# Reshaping a minibinder against bacterial thioredoxin

An exposed tryptophan sits just ahead of the active-site cysteines of bacterial thioredoxin, offering a broad, flat ring to a partner. Here a 91-residue helical minibinder is modelled against that ring and the loops around it. All structures and outcomes below are computed, and none has been checked by experiment.

Target sequence: MAVIELTKQNFQSEVAESKEKVLIDFWASWCGPCRMVSPIVDEIAEESPAGVKVCKVNVDEQPELAQQFQVMSIPTLLVMKDGKPVASSVGARPKQFIVKMIEEA

Starting binder: SSRAVRLAREYEREGYSLEEVVRRLGRELGGGDNPRAVLRAFARDLSPRERRVLDERGVRAAVLEDPDLSDEEIRKAMKFALRILLRLFPQ

Modelled complex:
């Protein structure tokens, strides 16, 4: 599946109304560890384990979304289910950690 | 609070966007139009507590020394840092 770029305009339909679990990667271009996590998130989207929808939020372009979820550290990975946050992690993490977090959410 | 955070708060009360606040801090703290020099001046001005908060949240001093960041990326990192500091140090 393709990674979805989240904005204020599509958040409701892509995340809040999603029937699937949603993985959200909050990132910024100046964030070194974010560059390590981004390709891992891309791999998860391509493999789509358990049918997860994969999204990214550029915190510089979407500060309101970052504020809504109180994202005060980057990278932050957030798992949403039924319109609610159900798991999160801060910092760069290996792929197997992220996949496990999605599966157990 | 550091001089940078106090000035940023004053500019915010005057209605300036964070983008304009970053530009004005460059004039006040030194570094002029050189965003990397401004970032260094900003980082030096922070209190130990403010610095620790940013270190814990991925806006570390090491980011300040990344030679590959563009001027625009440096300004964005400063905006993110200010957003955090203004929220966590309201006075």
């Amino acid at each position: 599946m393709a990674v979805i770029e989240l904005t204020k305009q599509n958040f409701q339909s892509e995340v809040a109304e999603s029937k699937e679990k949603v993985l959200i990667d909050f990132w910024a271009s100046w964030c070194g560890p974010c560059r390590m996590v981004s390709p891992i998130v891309d791999e998860i989207a391509e493999e789509s384990p358990a049918g997860v929808k994969v999204c990214k939020v550029n915190v510089d372009e979407q500060p309101e979304l970052a504020q809504q979820f109180q994202v005060m550290s980057i990278p932050t990975l957030l798992v949403m289910k039924d319109g609610k946050p159900v798991a999160s992690s801060v910092g760069a993490r290996p792929k197997q950690f992220i996949v496990k977090m999605i599966e157990e959410a | 609070s550091s001089r940078a955070v106090r000035l940023a708060r004053e500019y915010e009360r005057e209605g300036y966007s964070l983008e304009e606040v970053v530009r004005r801090l460059g004039r006040e703290l030194g570094g002029g139009d050189n965003p990397r020099a401004v970032l260094r001046a900003f980082a030096r001005d922070l209190s130990p507590r403010e610095r620790r908060v940013l270190d814990e949240r991925g806006v570390r001093a090491a980011v300040l020394e990344d030679p590959d960041l563009s001027d625009e990326e440096i300004r964005k990192a400063m905006k993110f840092a200010l957003r955090i500091l203004l929220r966590l140090f309201p006075q």

Each round mutates the running best, initially the starting binder, and is compared with it.

## Round 1

What happens with Glu73Thr, which replaces a helix 6 glutamate that hydrogen bonds to the target's Ser29?

The mutation is expected to hurt and is set aside. Threonine rests against the target's Trp30 but loses the hydrogen bond, probably because it is too short to reach the serine.

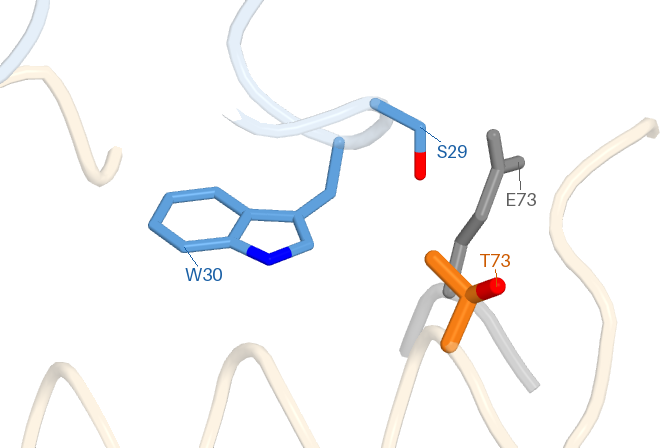
Glu73Thr, with the old side chain in gray, the new one in orange, and the target's Ser29 and Trp30 in blue. The close-ups each come from a single predicted structure, whose polar contacts are dashed; the text goes by what most predictions agree on, which may be fewer bonds.

## Round 2

The binder's Arg57 lies against the target's Met72 and Ser73, its Leu69 against target Trp30, and its Phe80 among target Trp30, Val59 and Ile74. How does Arg57Glu + Leu69Arg + Phe80Tyr fare?

It comes out far behind in the prediction, with no reliable placement on the target. Adding polarity at two hydrophobic contacts while reversing a charge may be too disruptive, though no single mutation can be blamed.

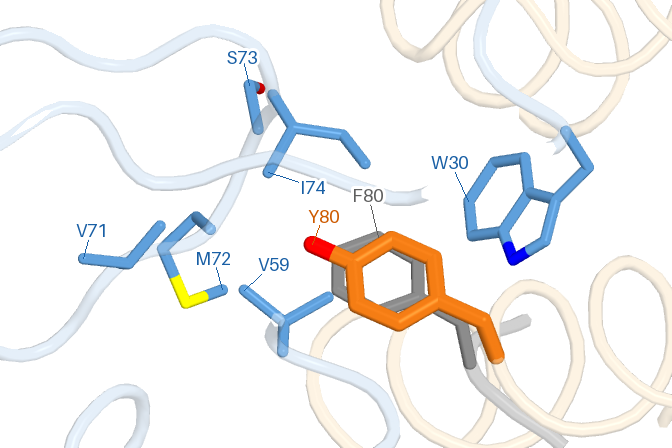
Phe80Tyr, shown with target residues including Trp30, Val59 and Ile74.

## Round 3

What does Lys76Ile + Phe80Thr do to helix 6, where the lysine meets the target's Asp60 and the phenylalanine covers the hydrophobic patch beside target Trp30?

The pair is predicted to destabilize the complex greatly, and the binder's position becomes uncertain. Losing a large ring and losing a positive charge beside an aspartate could both contribute.

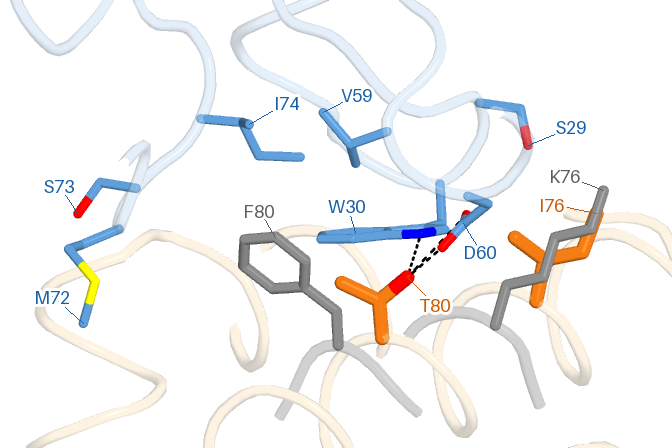
Lys76Ile + Phe80Thr near the target's Trp30, Val59, Asp60 and Ile74.

## Round 4

The binder's small Ala77, in helix 6, touches the target's Trp30. What follows from Ala77Tyr?

The prediction is essentially unchanged, so alanine stays. Tyrosine contacts the same tryptophan, which suggests there is room for a ring here but little to gain from one.

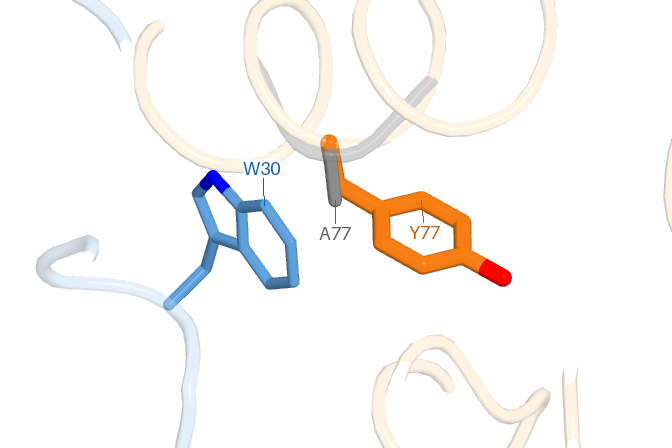
Ala77Tyr beside the target's Trp30.

## Round 5

How does Gly26Ala + Arg57His + Phe80Trp compare? The glycine, in helix 2, has no lasting target contact; the arginine meets target Met72 and Ser73; the phenylalanine meets target Trp30, Val59 and Ile74.

The variant comes out level in the prediction and is not kept. Ala26 stays off the target, and His57 keeps the arginine's partners. Trp80 retains the target's Trp30 and Val59, trades Ile74 for Ala66, Val71 and Met72, and hydrogen bonds to that methionine's backbone. A larger ring seems to fit, although opposing effects could be cancelling.

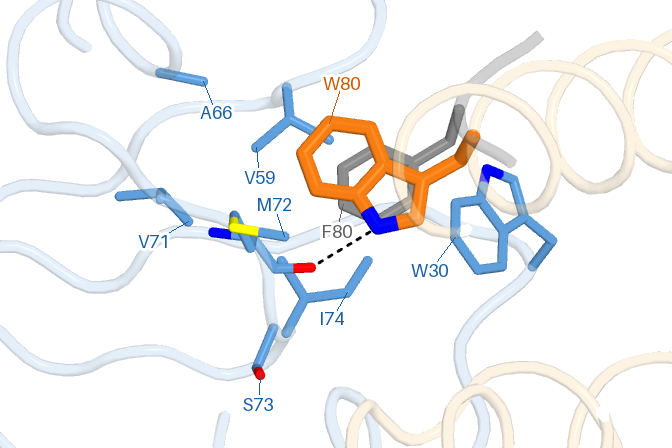
Phe80Trp among the target's Trp30, Val59, Ala66, Val71 and Met72.

## Round 6

What about Phe80His alone, changing the ring that sits against the target's Trp30, Val59 and Ile74?

Histidine is predicted to impair binding, and no dependable bound arrangement emerges. Its smaller, more polar ring is probably a poor match for three hydrophobic neighbors.

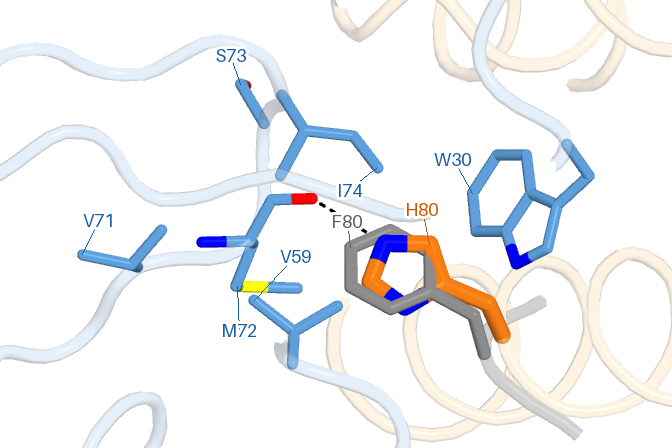
Phe80His with target residues including Trp30, Val59 and Ile74.

## Round 7

The binder's Gly58, in helix 4, makes no consistent contact with the target. What does Gly58Met do?

It is predicted to improve binding and becomes the running best. Methionine reaches the target's Pro33, plausibly covering nonpolar surface that glycine leaves open. It may also steady the helix, since glycine is a poor helix former.

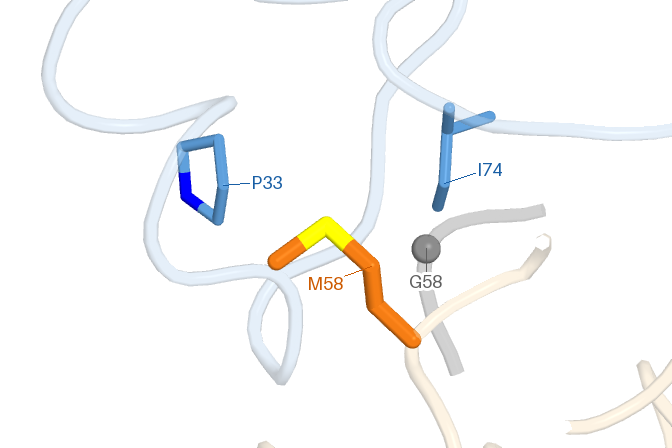
Gly58Met near the target's Pro33 and Ile74.

## Round 8

What is the effect of Ile84Arg, at a helix 6 position that leans on the target's Met72?

The mutation is expected to hurt badly. Arginine still touches the methionine and adds a hydrogen bond to the backbone of target Val71. That bond apparently cannot repay the cost of putting a flexible, charged side chain where a compact hydrophobic one sits.

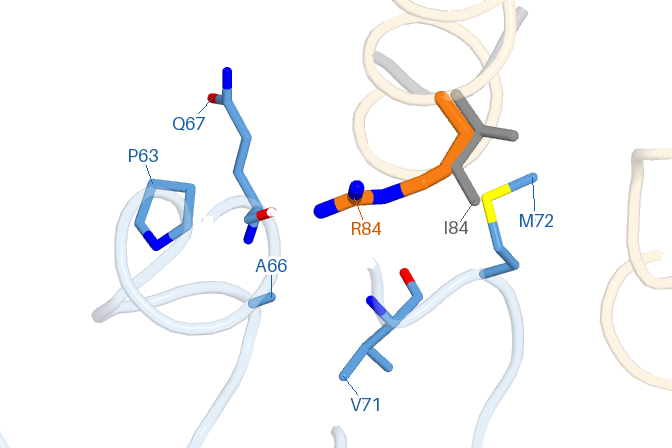
Ile84Arg with the target's Pro63, Ala66, Gln67, Val71 and Met72.

## Round 9

In the running best, Arg57 contacts the target's Met72 and Ser73 and hydrogen bonds to the methionine's backbone. Where does Arg57Tyr land?

It comes out behind in the prediction. Tyrosine keeps both neighbors but lacks the hydrogen bond, which may account for the difference in this arrangement.

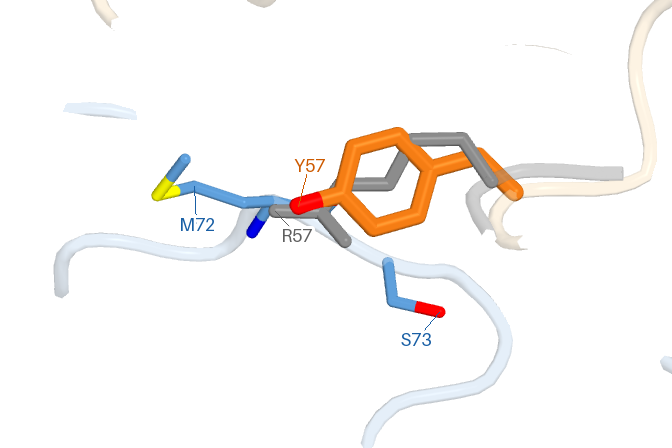
Arg57Tyr beside the target's Met72 and Ser73.

## Round 10

What if Glu73Tyr puts an aromatic ring in place of the glutamate bonded to the target's Ser29?

This is predicted to destabilize the complex severely, and the binder cannot be placed with confidence. Tyrosine can form hydrogen bonds, but its rigid bulk probably cannot reproduce the glutamate's geometry.

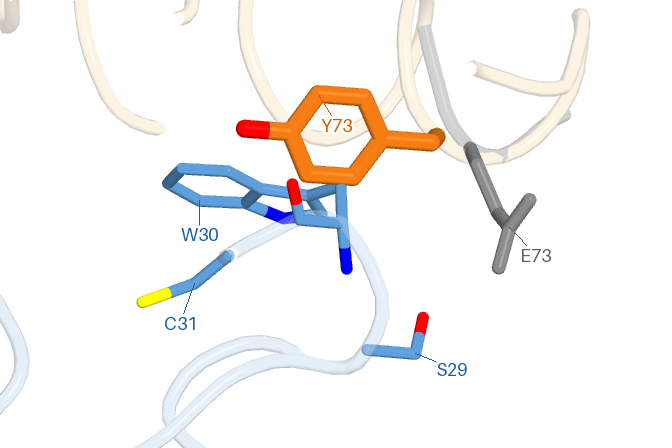
Glu73Tyr laid onto the earlier design's pose, with the target's Ser29, Trp30 and Cys31.

## Round 11

What comes of Pro35Glu + Arg57Ala? The proline, in helix 3, has no regular target contact, while the arginine lies against target Met72 and Ser73 and bonds to the methionine's backbone.

The pair comes out far ahead in the prediction and is carried forward. Glu35 stays off the target, and Ala57 only grazes target Met72, Ser73 and Ile74. The contacts do not explain the gain; a more regular helix 3 or less crowding at position 57 might.

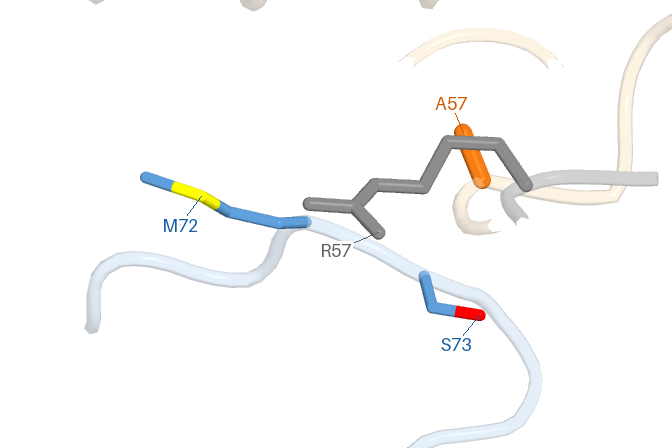
Arg57Ala beside the target's Met72 and Ser73.

## Round 12

With the binder's Glu35 in place, what does Ala57Arg do at the position that now just brushes target Met72, Ser73 and Ile74?

The reversal is predicted to impair binding sharply, so alanine stays. The restored arginine finds no stable partner on the target. Glu35 alone therefore seems insufficient for the previous gain, and the long side chain may be hard to accommodate in this setting.

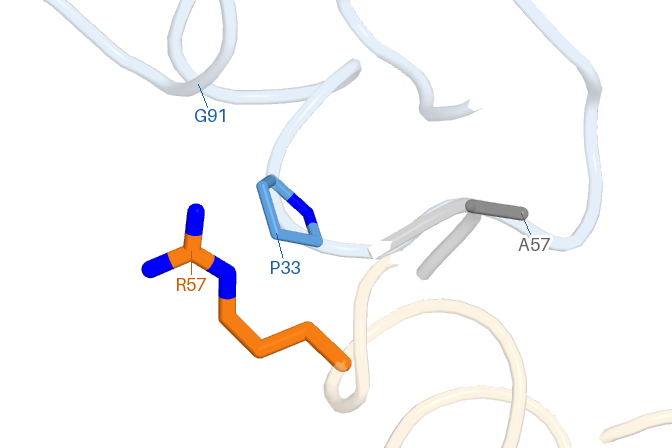
Ala57Arg with the old binder laid onto the new pose, showing the target's Pro33 and Gly91.

## Round 13

How does the binder respond to Ala77Ile, where alanine rests on the target's Trp30?

Isoleucine is expected to hurt, although it keeps that contact. Because tyrosine is tolerated in an earlier round, size alone is an unlikely cause. Branching close to the backbone may fit this helical position poorly.

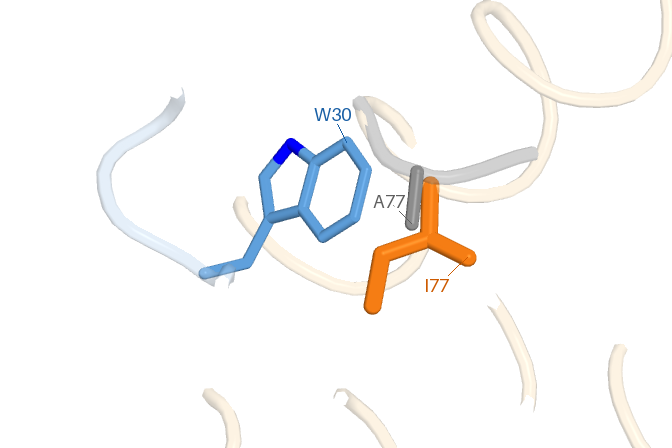
Ala77Ile beside the target's Trp30.

## Round 14

The binder's Glu56, in helix 4, hydrogen bonds through its backbone to target Ser73, and its loop residue Leu69 touches target Trp30. What happens with Glu56Arg + Leu69Ala?

Together they are predicted to destabilize the complex. Arg56 only skims target Met72 and Ser73, Ala69 loses the tryptophan, and the binder's Phe80 exchanges target Met72 for Ile74. Either the missing bond or the missing leucine contact could be responsible.

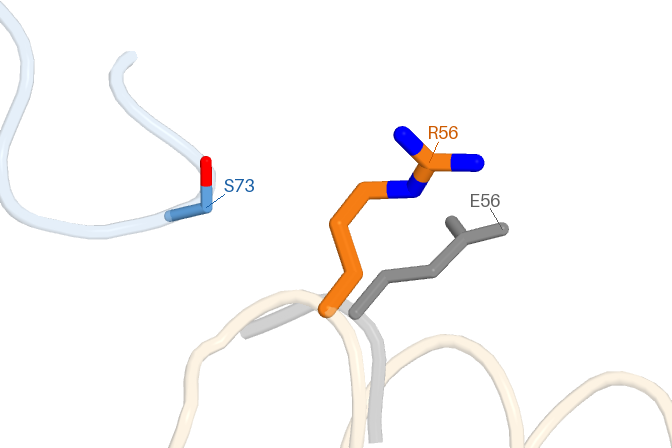
Glu56Arg near the target's Ser73.

## Round 15

What does Glu73Thr + Lys76Arg do to the two polar residues facing the target's Ser29 and Asp60, respectively?

The prediction puts it far behind. Arg76 stays against the aspartate, but Thr73 gives up the serine bond for contact with target Trp30, and the binder's Phe80 loses target Met72. The lost hydrogen bond is a likely cause, though this pair cannot separate the two mutations.

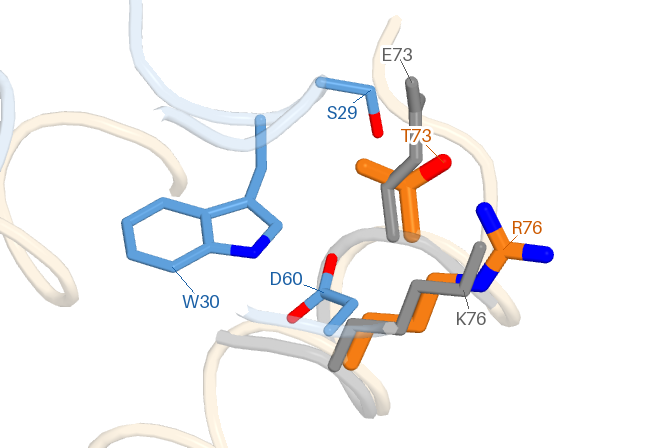
Glu73Thr + Lys76Arg with the target's Ser29, Trp30 and Asp60.

## Round 16

And Glu73Thr by itself, replacing the partner of target Ser29 while the binder keeps Lys76?

It is predicted to impair binding greatly, so the threonine suffices for a large loss. It again meets target Trp30, while the binder's Leu69 loses that tryptophan and its Phe80 loses target Met72. The glutamate may help hold neighboring contacts in register.

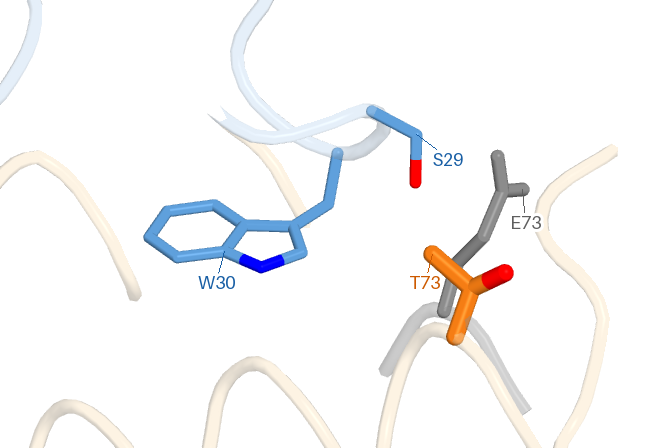
Glu73Thr beside the target's Ser29 and Trp30.

## Round 17

How does Ala57Arg + Val59Gly + Arg60Phe fare? Beforehand, Ala57 lightly touches target Met72, Ser73 and Ile74, the binder's own loop residue Val59 rests on target Trp30, and Arg60, in helix 5, has no persistent target contact.

The trio is predicted to stabilize the complex and becomes the running best. The binder shifts, and Arg57 now lies against target Ser73, bonds to the backbone of target Met72, and uses its own backbone to bond with that serine and the backbone of target Ile74. Gly59 grazes target Pro33, and Phe60 stays off the target.

Elsewhere, the binder's Met58 gains target Trp30, its Arg87 gains target Met72, its Phe80 trades that methionine for Ile74, and its Arg83 loses target Pro63. Glycine's flexibility may let the arginine settle where it could not in round 12, but no mutation can take sole credit.

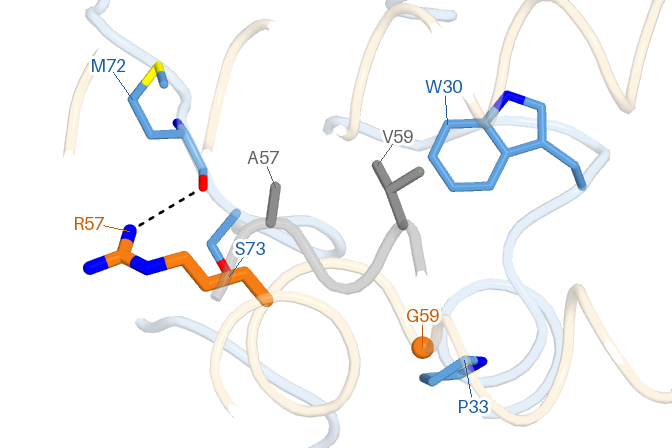
Ala57Arg + Val59Gly with the target's Trp30, Pro33, Met72 and Ser73.

## Round 18

What results from Ala62Ser + Phe80Leu, where the helix 5 alanine scarcely reaches target Gly32 and the phenylalanine contacts target Trp30, Val59 and Ile74?

The pair is expected to hurt and is dropped. Ser62 hydrogen bonds to the glycine's backbone and the binder's Glu73 gains contact with target Trp30, but Leu80 misses target Val59. Thinner coverage of the hydrophobic patch probably outweighs the additions.

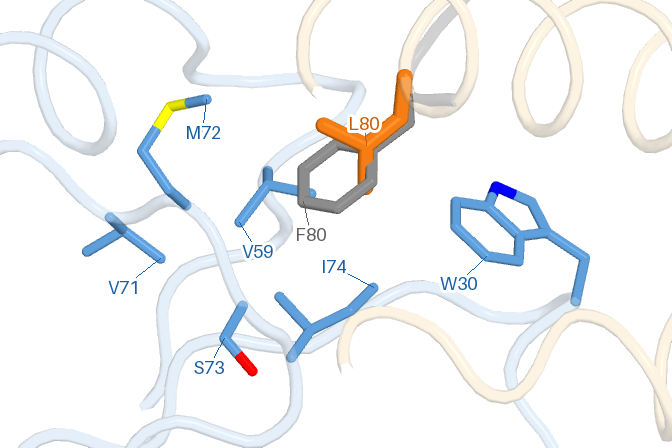
Phe80Leu with target residues including Trp30, Val59 and Ile74.

## The overall best design

The design from round 17 is the overall best and comes out far ahead of the start in the prediction, with a confidently modelled interface. It carries Pro35Glu + Gly58Met + Val59Gly + Arg60Phe, with position 57 back at arginine.

Final binder: SSRAVRLAREYEREGYSLEEVVRRLGRELGGGDNERAVLRAFARDLSPRERRVLDERMGFAAVLEDPDLSDEEIRKAMKFALRILLRLFPQ

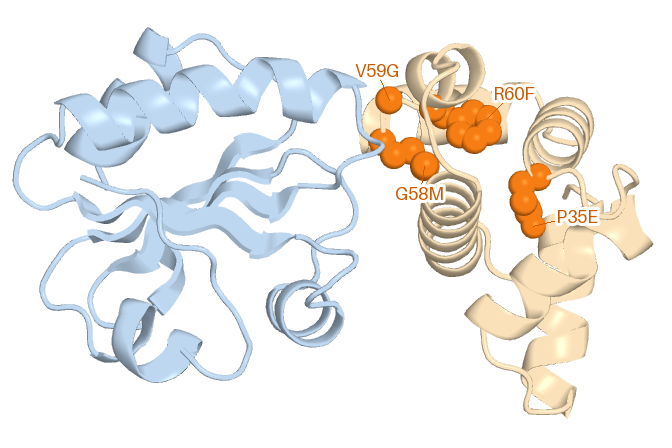
The whole final complex, with the target in pale blue, the binder in pale orange, and side chains that differ from the start as orange spheres.

## What does this target want from a binder?

The predictions favor a nonpolar cradle for the target's Trp30, formed here by the binder's Met58, Val63, Leu69, Ala77 and Phe80. Binder position 80 appears to need a large hydrophobic ring, with tryptophan a possible alternative, while alanine is enough at 77. The binder's Ile84 and Arg87 cover the target's Met72.

Among polar contacts, the binder's Glu73 bond to target Ser29 has the clearest support. Its Lys76 beside target Asp60 and its Asp66 salt bridge to target Arg35 appear in both the starting and final models, but neither residue is tested alone. Binder position 57 depends on its surroundings: alanine is favored over arginine beside the original loop, while arginine bonds along target Met72 to Ile74 once binder positions 59 and 60 change.

On the binder, the predictions argue against threonine or tyrosine at 73, isoleucine at 77, smaller or more polar residues at 80, and arginine at 84. An extra hydrogen bond seems a poor trade when it costs a well-fitted hydrophobic side chain.